The starting design was a 124-residue nanobody directed at a bacterial protein annotated as a putative restriction endonuclease domain-containing protein.

Target sequence: MFRVVTTPALLTAEDVERISLPGKQVELVRGQLIVREPPGTYHGVIAANLAYFLSVFVRQHGSGTVFAQDTGFKIASDPDTVRAPDVAFLRRERAGVIQARGYAAAAPDLLAEILSPDDRPADVLAKVADWLAAGTKIVWVVDPDRREARVYRQDGSLSVLGNDDALDGEDVLPGFTCPLKDVLHS

Starting nanobody: QVQLQESGGGLEQAGDSLRLSCAASGLTSSNYIMGWFRQAPGKEREFVAYINSYSGYAYYTNSVKGRFTISRDNAKNTVYLQMNSLKPEDTAVYYCARLRPVIGIYTPSDVDYWGQGTQVTVSS

Here is the predicted structure of the unmutated complex.
């Protein structure tokens, strides 16, 4: 569950960097602050599993950089949008966008969004659309309740994977596959 | 029960081309990974290529990149390996395989089902 925090003026990414809401997760969507509770423990297990599997592969092959939860990416300006994916990957060639301070002004090349029980389908699709419009090549939407994953691609194609299928990095992360049931393992 | 049947092997000269076919039956999911392995005389089976069925993405071992192409005909449940610019070191028994999804580079231990194999011999 999340809530939109309405303010008299639209917020910028810099404004969000100064906001301190202990125990909450925040995003910025077209200048409006989105505040939500931390995800449940199963969501956390899935995110950790996927980050681990990606990181092992990426380090072995020098493929790029994997980002954990709560990493903000500024994907639109005026008004600003800053989204935080559950897991993200950036190809080695784009390492220059990584900054010691502030949000990267770029979209990751590949990312995962792990559904929570209270997520609304329309909000999830809007988030996927924001990522793809910003240049993300592949978005994995992992649904723990259905034990499925939906693979959204920049070309508009969609694949639906079941429990016994694999996530595949495709052209973005060549050679990477990952059993969905291992990602969902608690 | 998944069953895999290879065909198309034979004797070729270096520089020639050959296409292998793998007819699959008993597949219960439309989202699977199929691939090719090969075993040269006195060597272990090694990974050649895979294709995932849901995106058509293909991945190759370095020694065959640019020469071999894996493809799939969904209507026939058949996977192909087009082998161009053949070399004597391509001589091996080629096995079609249905791959268990795993993390990293595929090895023979990651195969759920094997075909019986088809011999490819490339002479100078």
């Amino acid at each position: 569950m999340f809530r939109v925090v309405t303010t008299p003026a639209l917020l910028t990414a810099e404004d969000v960097e100064r906001i301190s809401l202990p125990g909450k997760q925040v995003e910025l969507v077209r200048g409006q602050l989105i505040v939500r509770e931390p995800p449940g423990t199963y969501h956390g297990v899935i995110a950790a599993n996927l980050a681990y599997f990606l990181s092992v592969f990426v380090r072995q092959h020098g493929s790029g950089t994997v980002f954990a939860q709560d990493t903000g990416f500024k994907i639109a300006s005026d008004p600003d949008t800053v989204r935080a994916p559950d897991v993200a990957f950036l190809r080695r060639e784009r390492a220059g966008v990584i900054q010691a301070r502030g949000y990267a002004a770029a979209a990751p090349d590949l990312l995962a969004e792990i559904l929570s029980p209270d997520d609304r389908p329309a909000d999830v699709l809007a988030k996927v659309a924001d990522w793809l419009a910003a240049g993300t090549k592949i978005v994995w939407v992992v649904d723990p309740d259905r034990r499925e994953a939906r693979v959204y691609r920049q070309d508009g194609s969609l694949s639906v994977l079941g429990n016994d299928d694999a996530l595949d990095g495709e052209d973005v992360l060549p050679g990477f596959t990952c059993p969905l049931k291992d990602v969902l393992h608690s | 029960q998944v069953q895999l049947q290879e065909s198309g092997g034979g004797l070729e000269q270096a520089g020639d081309s050959l296409r292998l076919s793998c007819a699959a039956s008993g597949l219960t999911s439309s989202n699977y990974i199929m691939g090719w392995f090969r075993q040269a005389p006195g060597k272990e089976r090694e990974f050649v290529a895979y294709i995932n069925s849901y995106s058509g993405y293909a991945y190759y071992t370095n020694s065959v990149k640019g020469r071999f192409t894996i493809s799939r005909d969904n209507a026939k449940n058949t996977v192909y390996l087009q082998m161009n610019s053949l070399k004597p070191e391509d001589t091996a028994v080629y096995y079609c395989a249905r791959l268990r999804p795993v993390i990293g580079i595929y090895t023979p231990s990651d195969v759920d089902y094997w075909g019986q194999g088809t011999q490819v011999t490339v002479s100078s």

All structures and binding effects described here came from computational prediction, not from experiment. Residues are numbered sequentially along each chain, rather than by an antibody scheme.

The nanobody sat across several target strands and their acidic loops. In CDR1, S29 and N31 hydrogen-bonded to the target's D165. In CDR2, Y50 and N52 hydrogen-bonded to D168, while Y54, Y57 and Y59 lay along the neighbouring surface. In CDR3, P101 rested against the target's D165, A166 and P179, the backbone of V102 bonded to T177, and I103 reached C178 and the helix residue F53.

## Trial 1: Y54R and I103L

Y54R with I103L was predicted to bind more weakly than the starting design. Y54 had lain against the target's S159 and L161 and bonded to the backbone of A166, while I103 had met F53 and C178. The variant could not be placed reliably. Losing an aromatic ring or reshaping a hydrophobic contact could each have been responsible.

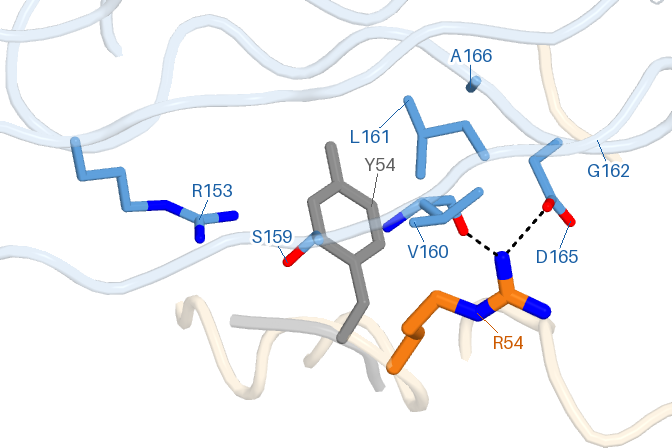
Y54R near target S159, L161 and A166, with the old side chain gray, the new one orange and target residues blue. Only one of the repeated predictions is pictured each time, with dashes for its possible hydrogen bonds; some don't hold up in repeat predictions, and the text doesn't count them.

## Trial 2: N31F

For N31F in CDR1, the predicted effect was negative. The asparagine had hydrogen-bonded to the target's D165 and the backbone of V160. A phenyl ring can make neither bond and needs more room, which may explain why no dependable binding arrangement emerged.

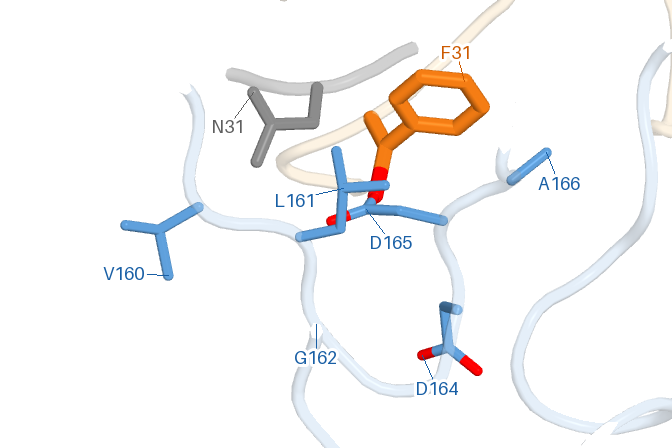
N31F beside target V160 and D165.

## Trial 3: S55R and P101A

Together, S55R and P101A were expected to reduce affinity. S55 in CDR2 had only grazed the target's R153 and E170, whereas P101 had sat against D165, A166 and P179. The variant's position on the target was uncertain, and the two mutations could not be judged separately.

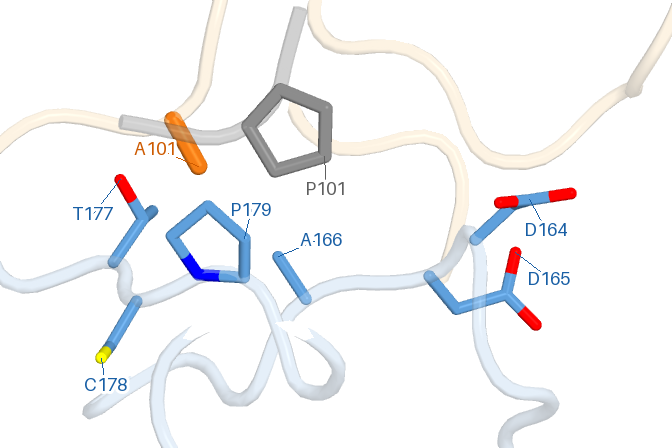
P101A near target D165, A166 and P179.

## Trial 4: S29R and V102A

With S29R and V102A, predicted binding was greatly improved, and this variant became the current lead. Where S29 had offered a hydrogen bond to the target's D165, R29 formed salt bridges with D164 and D165. A long, positive side chain suits such an acidic loop.

A102 kept the backbone bond to T177. Nearby, the binder's G104 gained its own backbone bond to T177 and I105 reached the target's H61, so the smaller side chain may have let CDR3 settle closer. Neither mutation was tried alone, and both were carried forward.

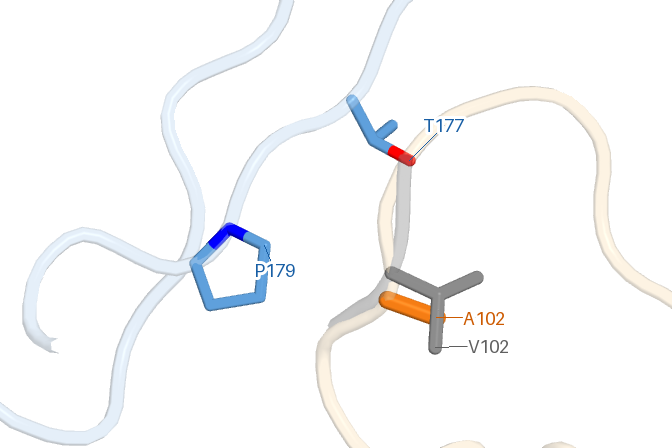
V102A beside target T177 and P179.

## Trial 5: P101K

P101K was predicted to bind far more weakly than the current lead. The proline's contacts with the target's D165, A166 and P179 gave way to an uncertain placement of the whole nanobody. Despite the nearby aspartate, a positive charge apparently could not replace a compact ring that restricts the backbone.

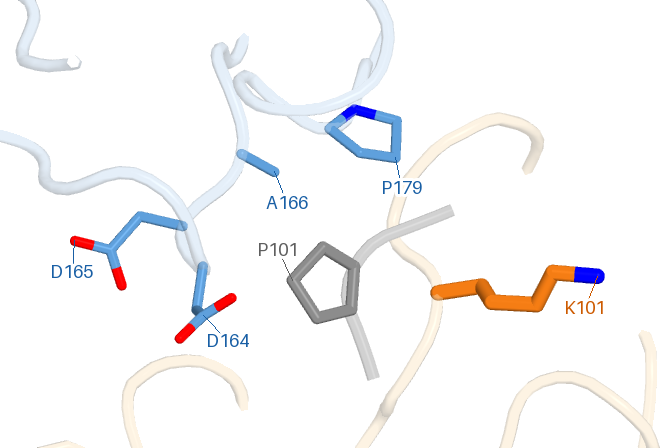
P101K laid onto the earlier design's pose, near target D164, D165, A166 and P179.

## Trial 6: Y57L and I103L

The predicted effect of Y57L with I103L was strongly negative. Y57 had covered the target's E170 and D171 and bonded to the E170 backbone, and I103 had touched F53, C178 and P179. No reliable complex was obtained. I103L had now appeared in two unfavourable pairs, but either partner mutation could have accounted for the loss.

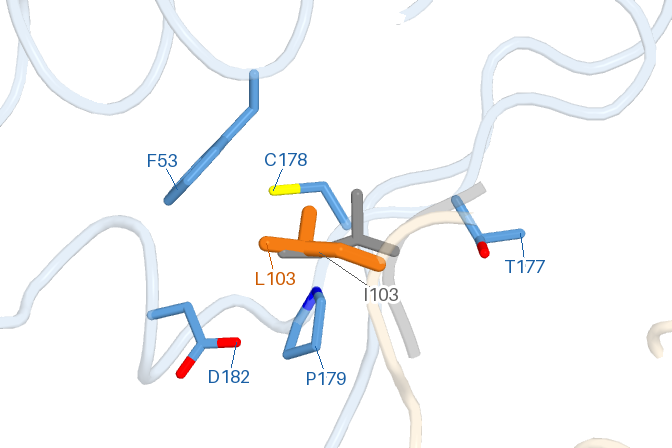
I103L near target F53, C178 and P179.

## Trial 7: P101F

P101F was expected to reduce affinity sharply. Phenylalanine kept the position nonpolar, yet the variant had no well-defined placement. Its ring may have been too large for the space beside the target's A166 and P179, and it lacked proline's backbone constraint.

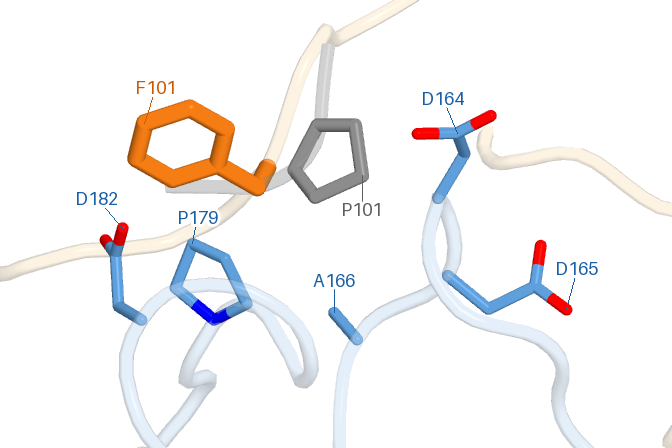
P101F laid onto the earlier design's pose, near target D165, A166, P179 and D182.

## Trial 8: Y59H

Y59H in CDR2 reduced predicted binding. Histidine touched the target's P174 and G175 just as tyrosine had, so the contacts did not explain the loss. Possibly the smaller, more polar ring covered this turn less well.

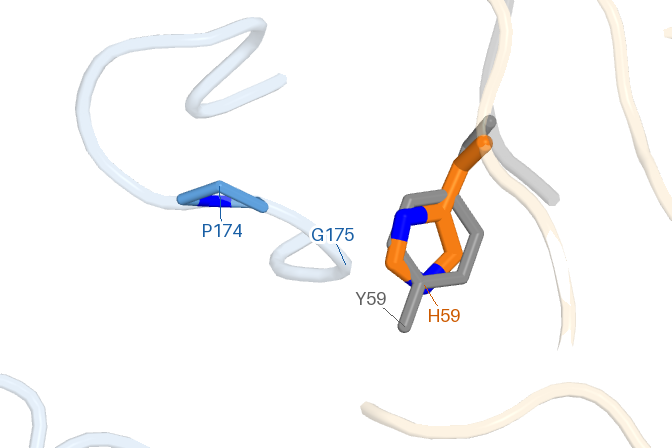
Y59H against target P174 and G175.

## Trial 9: P101N

With P101N, the nanobody was predicted to bind much more weakly. Once again, the fit against the target's D165, A166 and P179 was replaced by an uncertain arrangement. Charged, aromatic and small polar replacements had all fared poorly, suggesting that proline's shape and rigidity were what mattered.

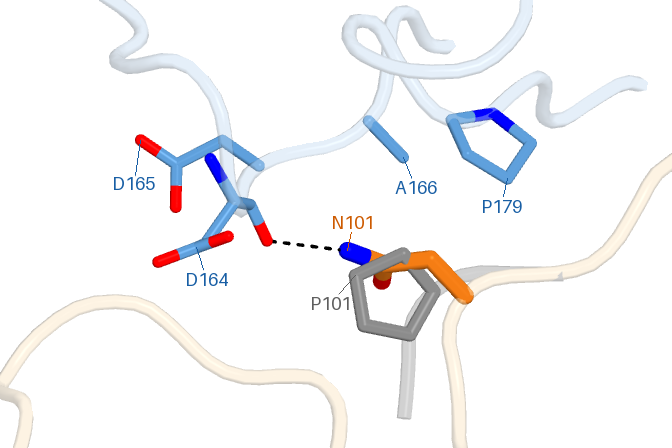
P101N near target D165, A166 and P179.

## Trial 10: Y50R and Y106F

The combination of Y50R and Y106F had a negative predicted effect. R50 turned a hydrogen bond with the target's D168 into a salt bridge, and F106 in CDR3 stayed against T177. However, the binder's G104 lost its bond to T177, and I105 left the target's H61. The new charge pair apparently did not compensate for this loosening of CDR3, which either mutation might have caused.

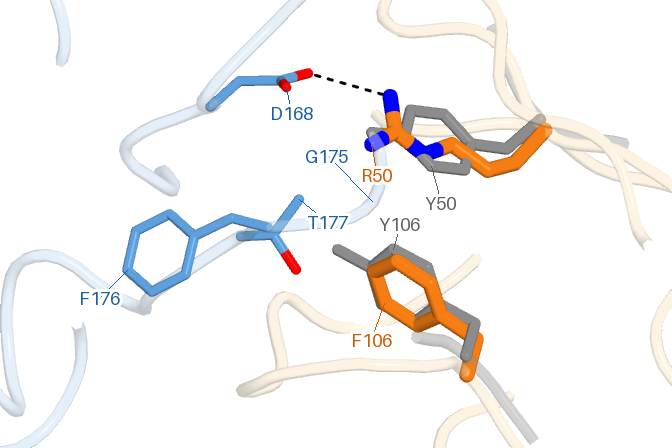
Y50R and Y106F near target D168 and T177.

## Trial 11: I103F

I103F was expected to enhance affinity, and it joined the current lead. Isoleucine had met the target's F53, C178 and P179. Phenylalanine kept F53 and C178 and extended to V56, F57 and F176. The larger ring probably filled this hydrophobic pocket between helix and strand more completely, outweighing the lost contact between the binder's I105 and the target's H61.

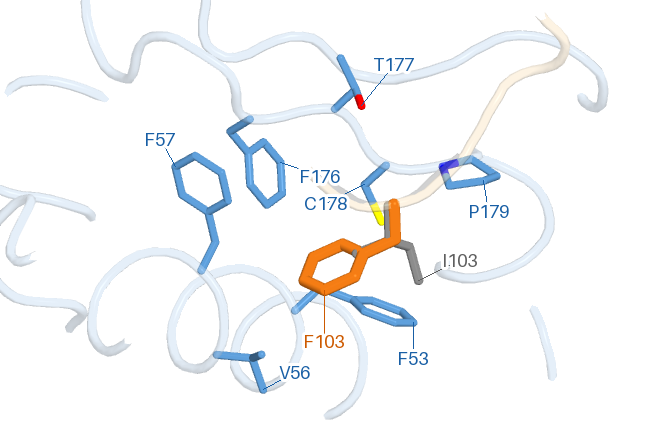
I103F among target F53, V56, F57, F176 and C178.

## Trial 12: Y54W

Y54W was predicted to bind more tightly and was carried into the current lead. Tryptophan retained the backbone hydrogen bond to the target's S159 and the contacts with S159 and L161. Tyrosine's bonds to the backbone of A166 and D168 disappeared, while the binder's S55 gained one to E170. Broader coverage of L161, together with that new bond, plausibly repaid the loss.

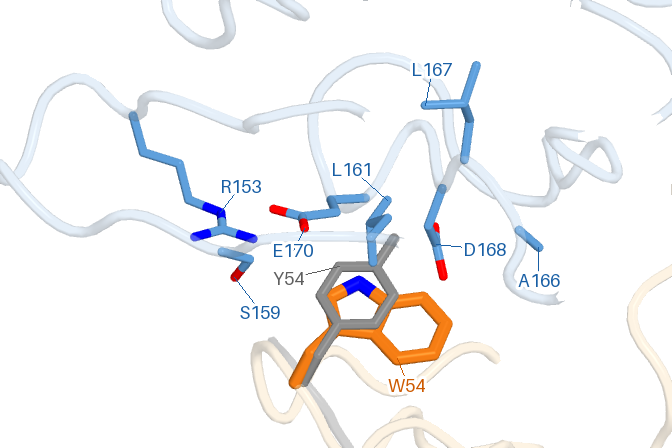
Y54W near target S159, L161, A166 and D168.

## Trial 13: W54F and S55F

Predicted binding was greatly reduced by W54F with S55F. F54 lay against the target's L161 and D165 but lost the backbone bond to S159. F55 touched S159 and E170 without serine's hydrogen bond. The disturbance reached CDR1, where R29 lost contacts with D164 and N31 lost its bond to V160. The adjacent phenyl rings may have shifted the nanobody, although their separate effects were unknown.

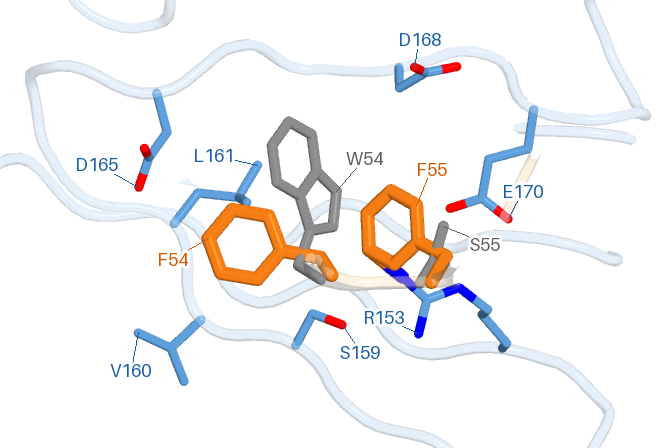
W54F and S55F near target S159, L161, D165 and E170.

## Trial 14: Y57I

Y57I was expected to reduce affinity. Isoleucine still touched the target's E170 but lost D171 and the bond to the E170 backbone, and the binder's S55 also lost its bond to E170. As with the earlier leucine, a short aliphatic side chain seemed a poor substitute for tyrosine's reach and hydroxyl on this polar loop.

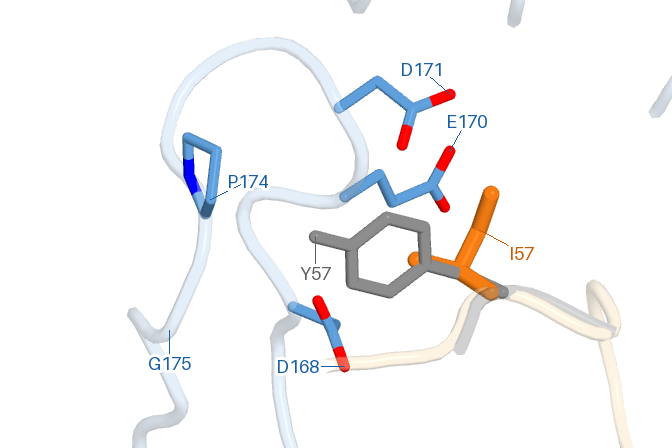
Y57I beside target E170 and D171.

## Trial 15: F103Y

F103Y left predicted binding essentially unchanged, so the current lead kept phenylalanine. Tyrosine stayed against the target's F53 and C178 and hydrogen-bonded to the backbone of F53 and F57, but gave up nonpolar contact with V56, F57 and F176. The polar gains and hydrophobic losses appeared to cancel.

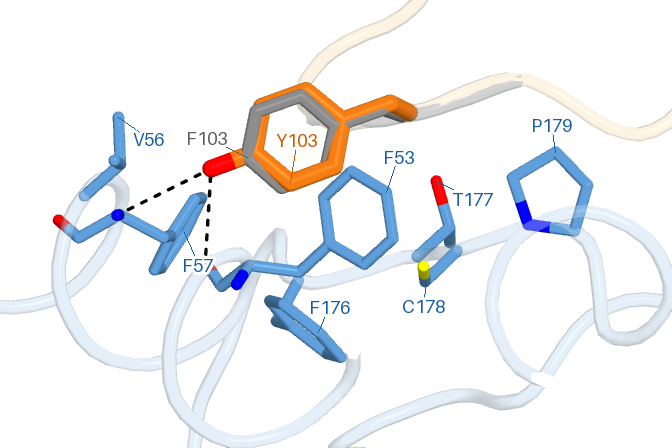
F103Y among target F53, V56, F57, F176 and C178.

## Trial 16: R29Y and S55N

For R29Y with S55N, the predicted effect was negative. Y29 made no lasting contact, whereas arginine had engaged the target's D164 and formed a salt bridge with D165. N55 kept the bond to E170 and touched R153, and the binder's Y57 gained contact with D168. However, N52 lost its bond to D168, and W54 its bond to S159. Both the missing charge and the rearranged CDR2 may have contributed.

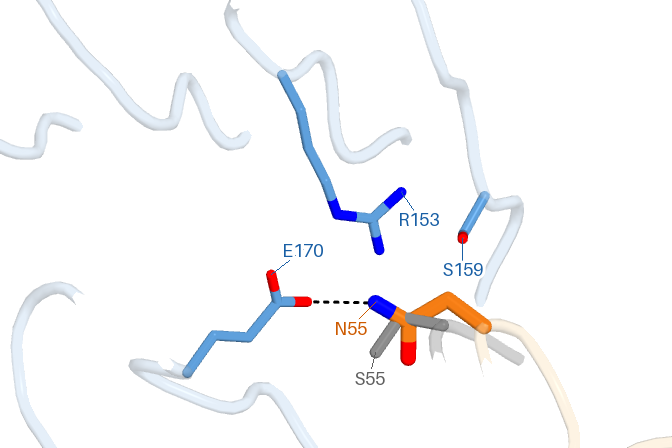
S55N near target R153, S159 and E170.

## The final design

The best design came from trial 12 and carried S29R, Y54W, V102A and I103F. It was predicted to bind far more tightly than the starting nanobody, with a confidently modelled interface.

Final nanobody: QVQLQESGGGLEQAGDSLRLSCAASGLTRSNYIMGWFRQAPGKEREFVAYINSWSGYAYYTNSVKGRFTISRDNAKNTVYLQMNSLKPEDTAVYYCARLRPAFGIYTPSDVDYWGQGTQVTVSS

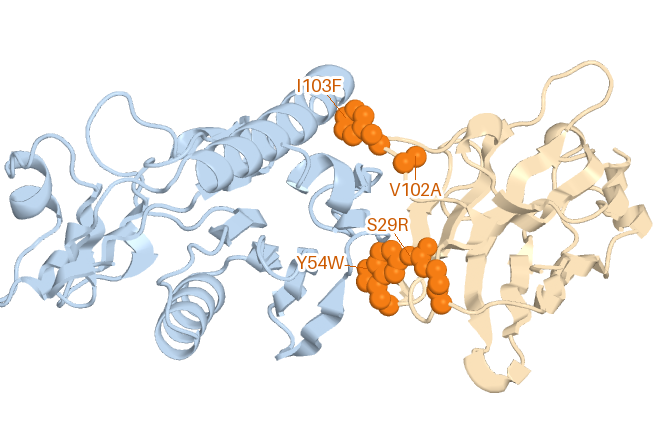
The whole final complex, with the target pale blue, the binder pale orange and the side chains that differ from the start as orange spheres.

## What this target wants

The predictions favored large aromatic residues on the target's nonpolar patches: phenylalanine or tyrosine at binder position 103, in the pocket by F53 and C178, and tryptophan at 54, over L161. They favored proline at 101 over every replacement tried. Arginine at 29, facing D164 and D165, and alanine at 102, where the CDR3 backbone bonded to T177, were favored as a pair.

Around these positions, the preferred design kept hydrogen-bonding side chains: N31 for the target's V160 and D165, Y50 and N52 for D168, and S55 and Y57 for E170. Tyrosine at 59 covered P174 and G175.

The predictions argued against replacing the polar side chains at 31 and 57 with purely hydrophobic ones, or shrinking the ring at 59. They also gave no support to adding positive charge indiscriminately. Although the site is acidic, variants with a new arginine or lysine at 50, 54, 55 or 101, alone or in a pair, were all predicted to bind more weakly.